A surface of strands and short loops poses a mixed chemical problem: its exposed backbone needs hydrogen-bond partners, its charges need counter-charges, and its nonpolar side chains need cover. The target here, a DUF1255 family protein from Bacteroidota, presented such a surface to a nanobody. All structures and binding effects described below were predicted by computation, and none was measured.

Target sequence: MFKLRRYHGDRVQSLTYEQNGEAASVGIMSPGEYEFGAMEKETTTVCSGEIAVKVGNETEWKTYKKGETFVVPSHTNFKMKVTGMSTYFCKYGE

Starting nanobody: EVQLVESGGGLVQPGRSLTLSCAASGFTFSNSKSGWYRQAPGKQRELVAAIQDEDLFYIDSVRGRFTISRDNAKNSIYLQMNSLRPEDTALYYCARRGPRGPTATARIYWGQGTQVTVSS

Folding the sequences together gives this model.
Amino acid sequence: MFKLRRYHGDRVQSLTYEQNGEAASVGIMSPGEYEFGAMEKETTTVCSGEIAVKVGNETEWKTYKKGETFVVPSHTNFKMKVTGMSTYFCKYGE
Amino acid sequence: EVQLVESGGGLVQPGRSLTLSCAASGFTFSNSKSGWYRQAPGKQRELVAAIQDEDLFYIDSVRGRFTISRDNAKNSIYLQMNSLRPEDTALYYCARRGPRGPTATARIYWGQGTQVTVSS
């Protein structure tokens, strides 16, 4: 079974599921700037478009393109900024 | 202003119980992912228990002894800690992620922590 998660006035939506005991999600982001919190470590791969990311107290945006992966440590807030529609795949945990 | 206020910590003997409470104000969290972290001296902060919707998570060392619960009417989460051991000694933090919805921010909000000390 998968669950629909809706964030930021539906500008970010994801389908979250578990397979073989591992949690994952796929998501889509409309243009905008968003703040999220990682309760567990998150490993995110950009599937289409580009996502700029600032993790924790970082002051510089790092941009990730299709096929590139970024990690957010557990218990860490982060920001994402996109200028076009972008999609991602995220795995949770170690 | 969003505030999370923990309470219920203290000094107890091994084998005793404590109930931690976390009351939220400034924001209604509902069924959003929420949890308890702890940080023992010299160790990294670790997630101990979490609740999201109806799903519960516990680390192995507390499974069967600790119970997380949520009371949406009181905008609160709780941690019932039974059969406490010296290794449970830590500063316990409430964490709640912003609720899902059209105006919500999905960042983590933290409390200041409540100390739990288990010793003879």

Residues are numbered sequentially along each chain, not by an antibody scheme. At the start, the binder's CDR2 faced target K3 and R5, while CDR3 ran past target Y7, G9 and E35 to M39. Binder K33 in CDR1 paired with target E40, and framework residues lay against target M39 and H75. Each mutant was made from, and compared with, the parent sequence, meaning the best design up to that point.

## Mutant 1: T103D

The CDR3 mutation T103D ranked better and was carried forward. Neither threonine nor aspartate made a persistent contact with the target in this comparison, so the contacts did not explain the gain.

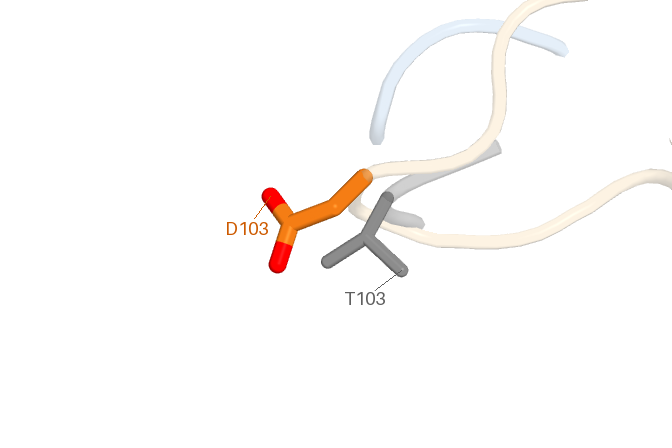
T103D is shown with the old side chain gray and the new one orange; target residues, blue in close-ups, are too distant to appear here. Only one of the repeated predictions is pictured each time, with dashes for its possible hydrogen bonds; the text goes by what most predictions agree on, which may be fewer bonds.

## Mutant 2: Q52D and A104G

Q52D in CDR2, together with A104G in CDR3, was predicted to improve binding, and both entered the parent sequence. Binder Q52 had simply rested against target R5, whereas D52 formed a salt bridge with it. Position 104 only grazed target H8, before and after. Binder R97 gained a hydrogen bond to target Y7, while binder R100 lost its packing against target R6 and binder G101 its backbone bond to target G9. The new charge pair was a plausible cause, although neither mutation was tested alone.

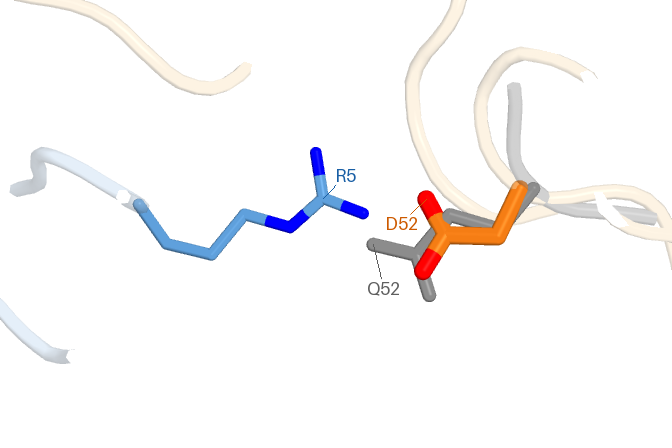
Q52D is shown beside target R5.

## Mutant 3: D52Q and P102S

With the reversion D52Q and the CDR3 mutation P102S, predicted binding was much weaker. Glutamine gave up the salt bridge and hardly reached target R5. Binder P102 had shared a backbone hydrogen bond with target G9, but S102 merely brushed H8 and G9, and the bond from binder R97 to target Y7 also disappeared. Either mutation could have contributed, and the pair was discarded.

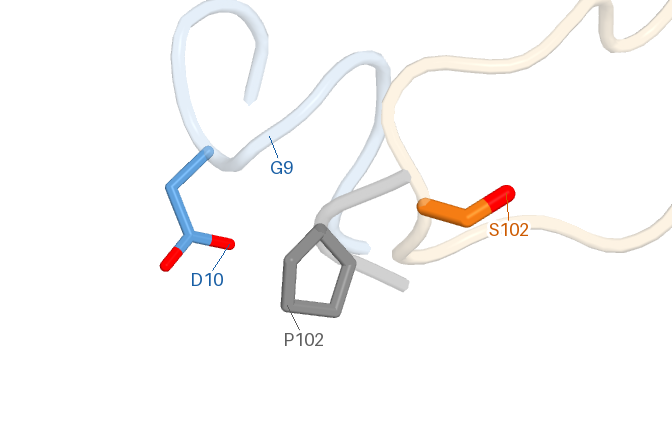
P102S is shown with target G9 and D10.

## Mutant 4: P102S and T105S

Combining P102S with T105S, also in CDR3, gave a better predicted binder, which became the parent sequence. This time S102 made backbone hydrogen bonds with both target H8 and G9. Where T105 had scarcely met target E35, the smaller S105 settled against it and formed a hydrogen bond. Binder A106 added a backbone bond to E35, although binder R97 lost its bond to target Y7.

Removing the proline ring and the threonine methyl may have let the loop fit the target's backbone more closely. Serine at 102 was evidently acceptable in this setting, which cast suspicion on D52Q in the previous mutant.

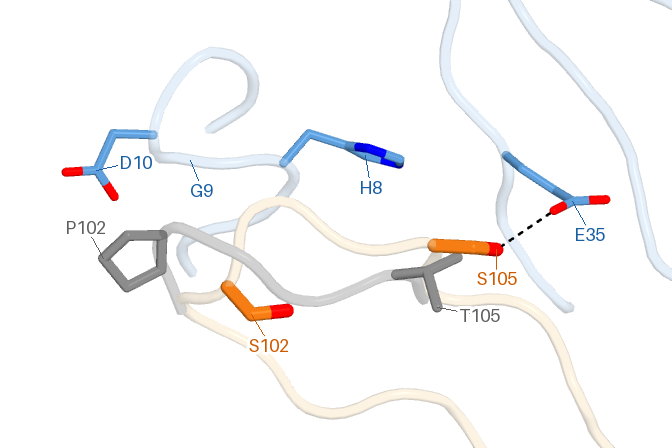
P102S and T105S are shown with target H8, G9, D10 and E35.

## Mutant 5: R107N and I108S

The CDR3 pair R107N and I108S ranked far worse and was dropped. In the parent sequence, R107 lay along target E35 and N77, while I108 covered target G37, A38, M39 and H75 and bonded to N77 through its backbone. The mutant could not be placed reliably, so its contacts were unknown. Two shorter polar side chains probably offered too little surface to fill this region.

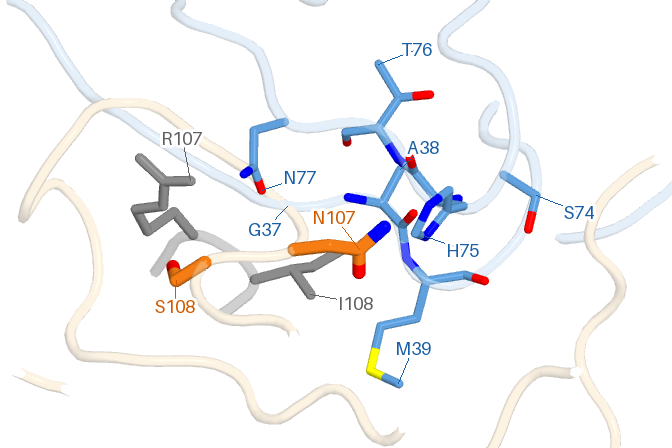
R107N and I108S are overlaid on the parent's pose, with target G37, A38, M39, S74, H75, T76 and N77.

## Mutant 6: S34D and D103N

S34D in CDR1 and D103N in CDR3 left predicted binding about the same, and neither was kept. Both positions stayed at the fringe, 34 near target M39 and 103 near target H8, G9 and R11. Binder R97 picked up contact with M39. Charge seemed to matter little at these positions, though opposing effects could have cancelled.

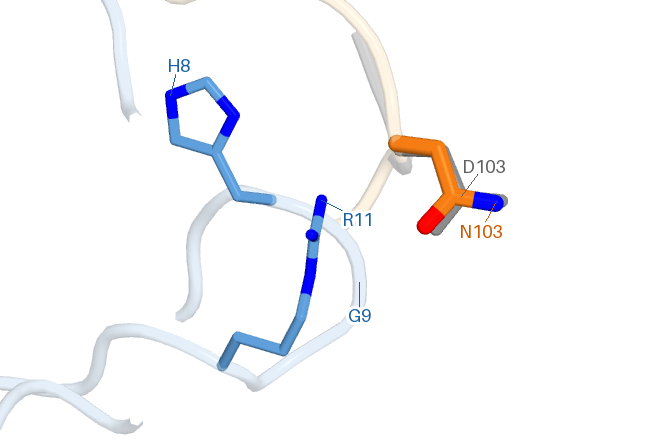
D103N is shown with target H8, G9 and R11.

## Mutant 7: D103E

D103E alone ranked about level with the parent sequence, so aspartate stayed. The longer glutamate reached target R11 to form a salt bridge where D103 had made only glancing contact, and binder R97 regained its bond to target Y7. An exposed salt bridge may barely repay the cost of shedding water and immobilizing two flexible side chains.

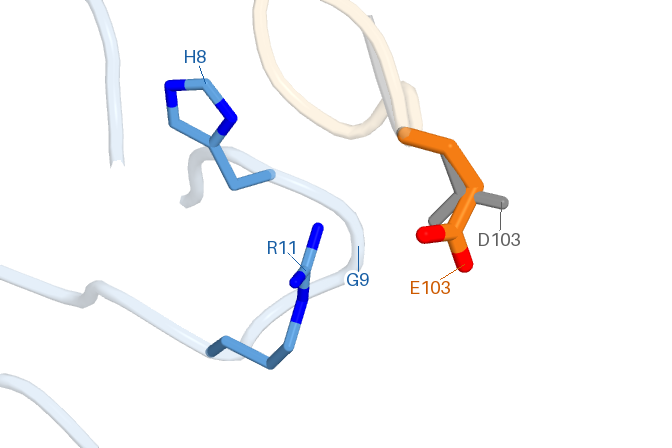
D103E is shown with target H8, G9 and R11.

## Mutant 8: G35K and S102Y

The predicted effect of G35K in CDR1 with S102Y in CDR3 was strongly negative, and both were set aside. Binder G35 had hardly met target M39; K35 lay against it and bonded to its backbone, but binder Y37 lost its own packing there. Y102 sat against target G9 and kept that backbone bond, while losing the one to H8. The links from binder D53 to target R5 and binder S105 to target E35 also broke. One or both larger side chains may have crowded an already close fit.

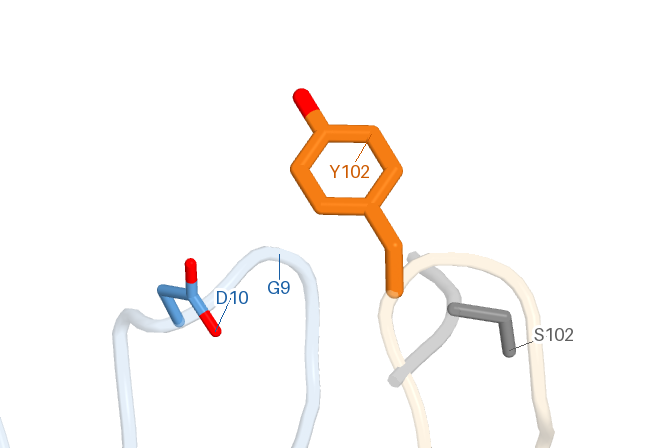
S102Y is shown with target G9 and D10.

## Mutant 9: D55E and A106G

D55E in CDR2 plus A106G in CDR3 made a poorer predicted binder, which was not retained. E55 preserved the salt bridge with target K3. G106 kept its backbone bond to target G37 but lost the one to E35, along with alanine's contacts with Y7 and F36. Binder S105 also let go of target E35. New links from binder D53 to target K3, and from binder G104 and S105 to target H8, apparently did not compensate.

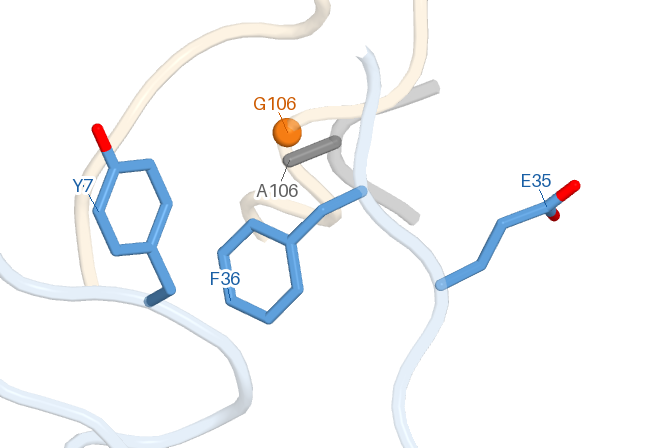
A106G is shown with target Y7, E35 and F36.

## Mutant 10: S34L and R107M

S34L with R107M was predicted to impair binding severely, and the parent sequence stood. Binder S34 had been marginal to target M39, whereas R107 had rested on target E35 and N77. No dependable arrangement of the mutant complex emerged. Methionine is long but uncharged, so losing a positive charge near E35 was one possible cause, though leucine at 34 could not be excluded.

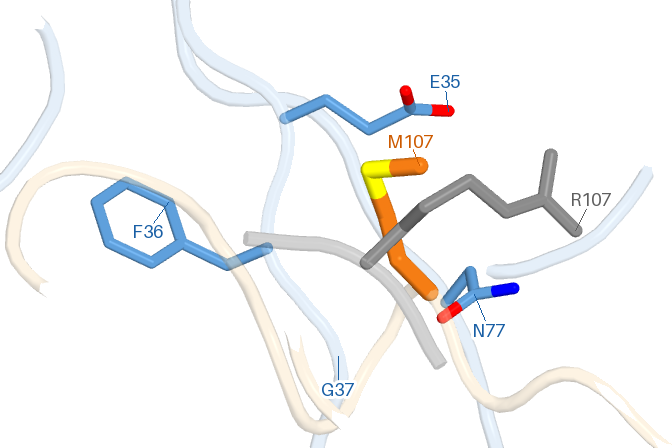
R107M is overlaid on the parent's pose, with target E35, F36, G37 and N77.

## Mutant 11: S34R and D52G

The mutant carrying S34R and D52G ranked far worse and was rejected. Neither new residue held a lasting target contact. The bridge from binder D52 to target R5 vanished, as did those from binder D53, D55 and K33 to target R5, K3 and E40, respectively. This again suggested that D52 mattered, although the added arginine might also have disturbed the charge network.

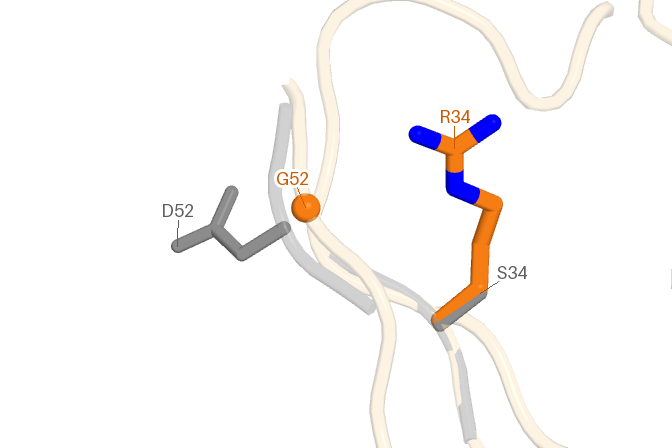
D52G and S34R are shown with the old binder overlaid on the new pose and no target residue near enough to draw.

## Mutant 12: R100Q and G101W

Predicted binding was far weaker with R100Q and G101W in CDR3, so neither was adopted. Binder R100 had lain against target R5 and Y7 and hydrogen-bonded to Y7, while G101 had paired with the backbone of target R6. Both replacements disengaged, and the links from binder D53 to target R5 and binder S102 to target G9 were lost. Any relief of repulsion between R100 and R5 seemed outweighed by lost contacts, or by a loop shape that could not accommodate tryptophan.

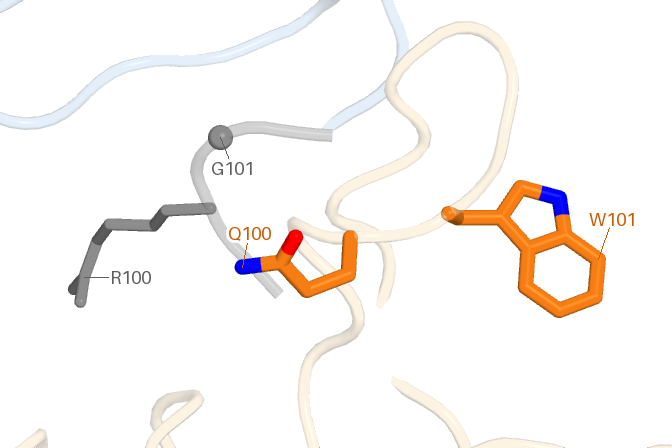
R100Q and G101W are shown with the old binder overlaid on the new pose and no target residue within drawing range.

## Mutant 13: A106G

On its own, A106G ranked worse, and alanine remained. The backbone bonds to target E35 and G37 both survived, but the packing against target Y7 and F36 did not. This isolated the value of one methyl group, which probably filled a small space beside the aromatic residues and may also have stiffened the loop.

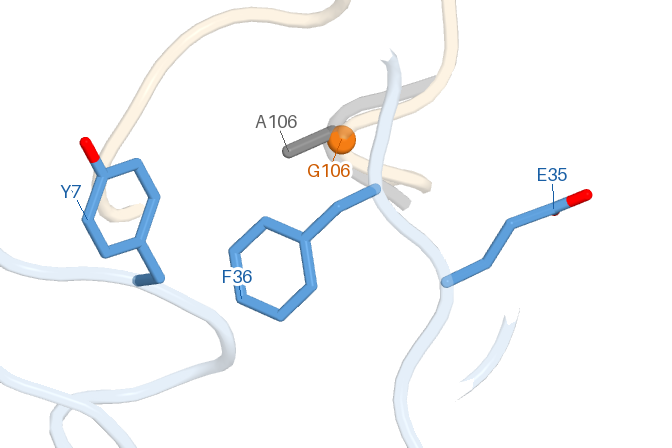
A106G is shown beside target Y7, E35 and F36.

## Mutant 14: S105R

S105R produced a much poorer predicted binder and went no further. Serine had fitted against target E35 and hydrogen-bonded to it, whereas the arginine mutant had no trustworthy placement. Opposite charges can pair only when there is room, and arginine was probably too large here.

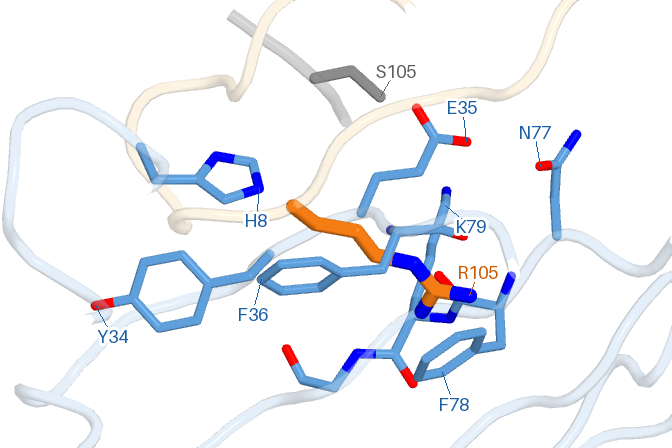
S105R is overlaid on the parent's pose, with target H8, Y34, E35, F36, N77, F78, K79 and M80.

## Mutant 15: R100M and R107G

Together, R100M and R107G had a large negative predicted effect, and both arginines were retained. Binder R100 had engaged target R5 and Y7, and R107 had engaged target E35 and N77. The mutant's position was too uncertain for its contacts to be read. CDR3 may have lost support at both places, but the two contributions could not be separated.

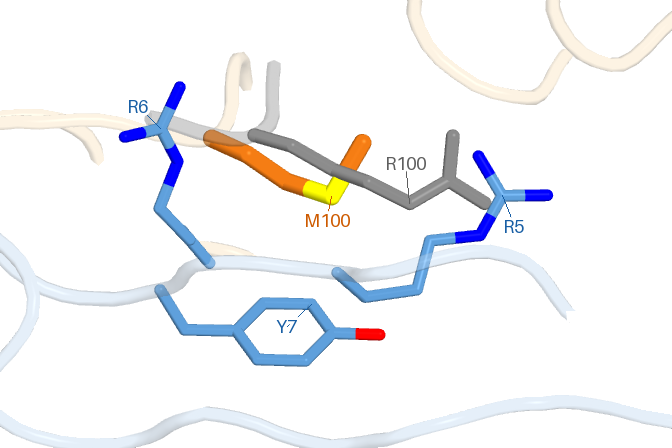
R100M is shown with target R5, R6 and Y7.

## Mutant 16: G104R and R107N

G104R with R107N was predicted to impair binding greatly, leaving the parent sequence unchanged. R104, like glycine, only skimmed target H8. N107 stayed against target N77 and traded arginine's packing along E35 for hydrogen bonds to E35 and the F36 backbone. Binder A106, however, lost contact with target Y7. The new bonds may have been a poor exchange for close packing, or replacing glycine may have strained the loop.

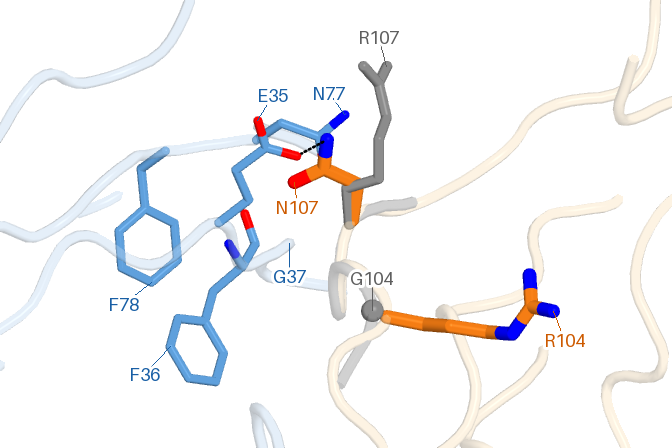
R107N and G104R are shown with target E35, F36, G37, N77 and F78.

## Mutant 17: K33Y

The single CDR1 mutation K33Y ranked far worse and was not kept. Tyrosine still lay against target M39 but could not replace lysine's salt bridge with target E40. Binder R45 also lost its packing against target H75. Position 33 therefore appeared to need a positive charge as well as nonpolar contact.

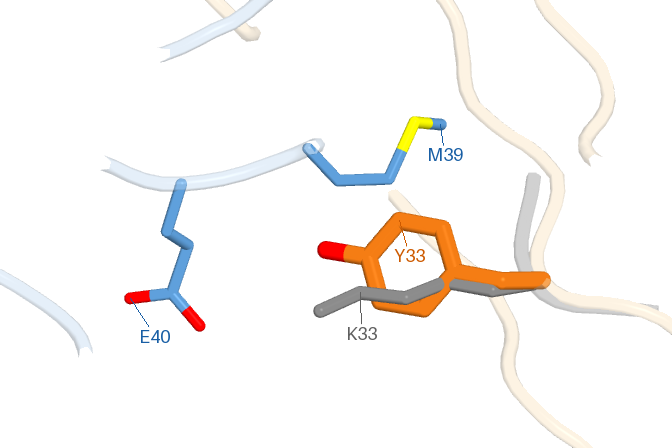
K33Y is shown with target M39 and E40.

## Mutant 18: R97H

R97H in CDR3 made predicted binding much weaker and was discarded. Arginine had rested on target G37 and hydrogen-bonded to its backbone. The shorter histidine met target M39 instead, and the binder shifted. Binder K33 lost target M39 and E40, and binder Y37 lost its bond to the M39 backbone. New links from binder D103 to target K3 and binder S105 to target Y7 and E42 did not offset this. Arginine's reach probably helped hold the binder in register.

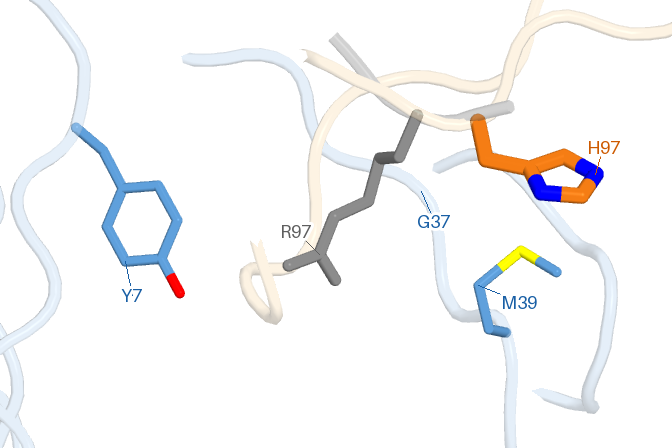
R97H is shown with target Y7, G37 and M39.

## The resulting design

The best design was mutant 4, carrying Q52D, P102S, T103D, A104G and T105S. It ranked far better than the starting nanobody, and its interface was modelled with confidence.

Final sequence: EVQLVESGGGLVQPGRSLTLSCAASGFTFSNSKSGWYRQAPGKQRELVAAIDDEDLFYIDSVRGRFTISRDNAKNSIYLQMNSLRPEDTALYYCARRGPRGSDGSARIYWGQGTQVTVSS

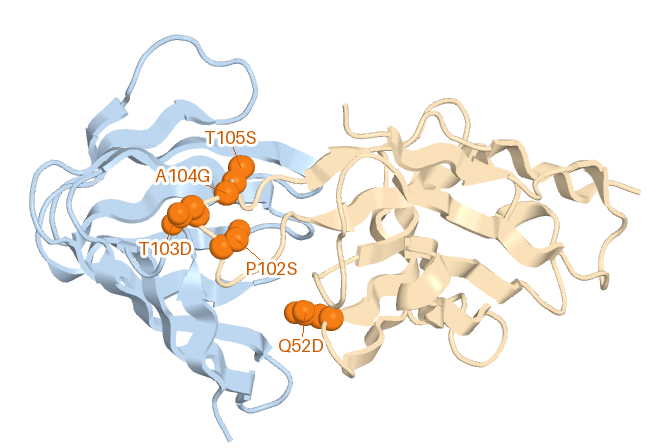
The whole final complex is shown with the target pale blue, the binder pale orange and the side chains changed from the start as orange spheres.

The predictions favored matched charges at two patches: acidic binder residues at 52, 53 and 55 facing target R5 and K3, and lysine at 33 facing target E40. Around target M39 and H75, the favored design kept the broad side chains of binder Y37, R45, I108 and W110, although none was tested alone.

In CDR3, they favored small residues from 101 to 106, which let the loop hydrogen-bond to the target's backbone. Serine at 105 suited target E35, and alanine at 106 suited target Y7 and F36, while the peripheral position 103 tolerated aspartate, asparagine or glutamate. Arginine was preferred at 97, reaching target G37, and probably at 100 and 107, which were changed only in double mutants.

The predictions argued against adding bulk to the close-fitting loop, removing the methyl at 106, or giving up the charges at 33 and probably 52. Extra hydrogen bonds or salt bridges were not in themselves enough to improve predicted binding.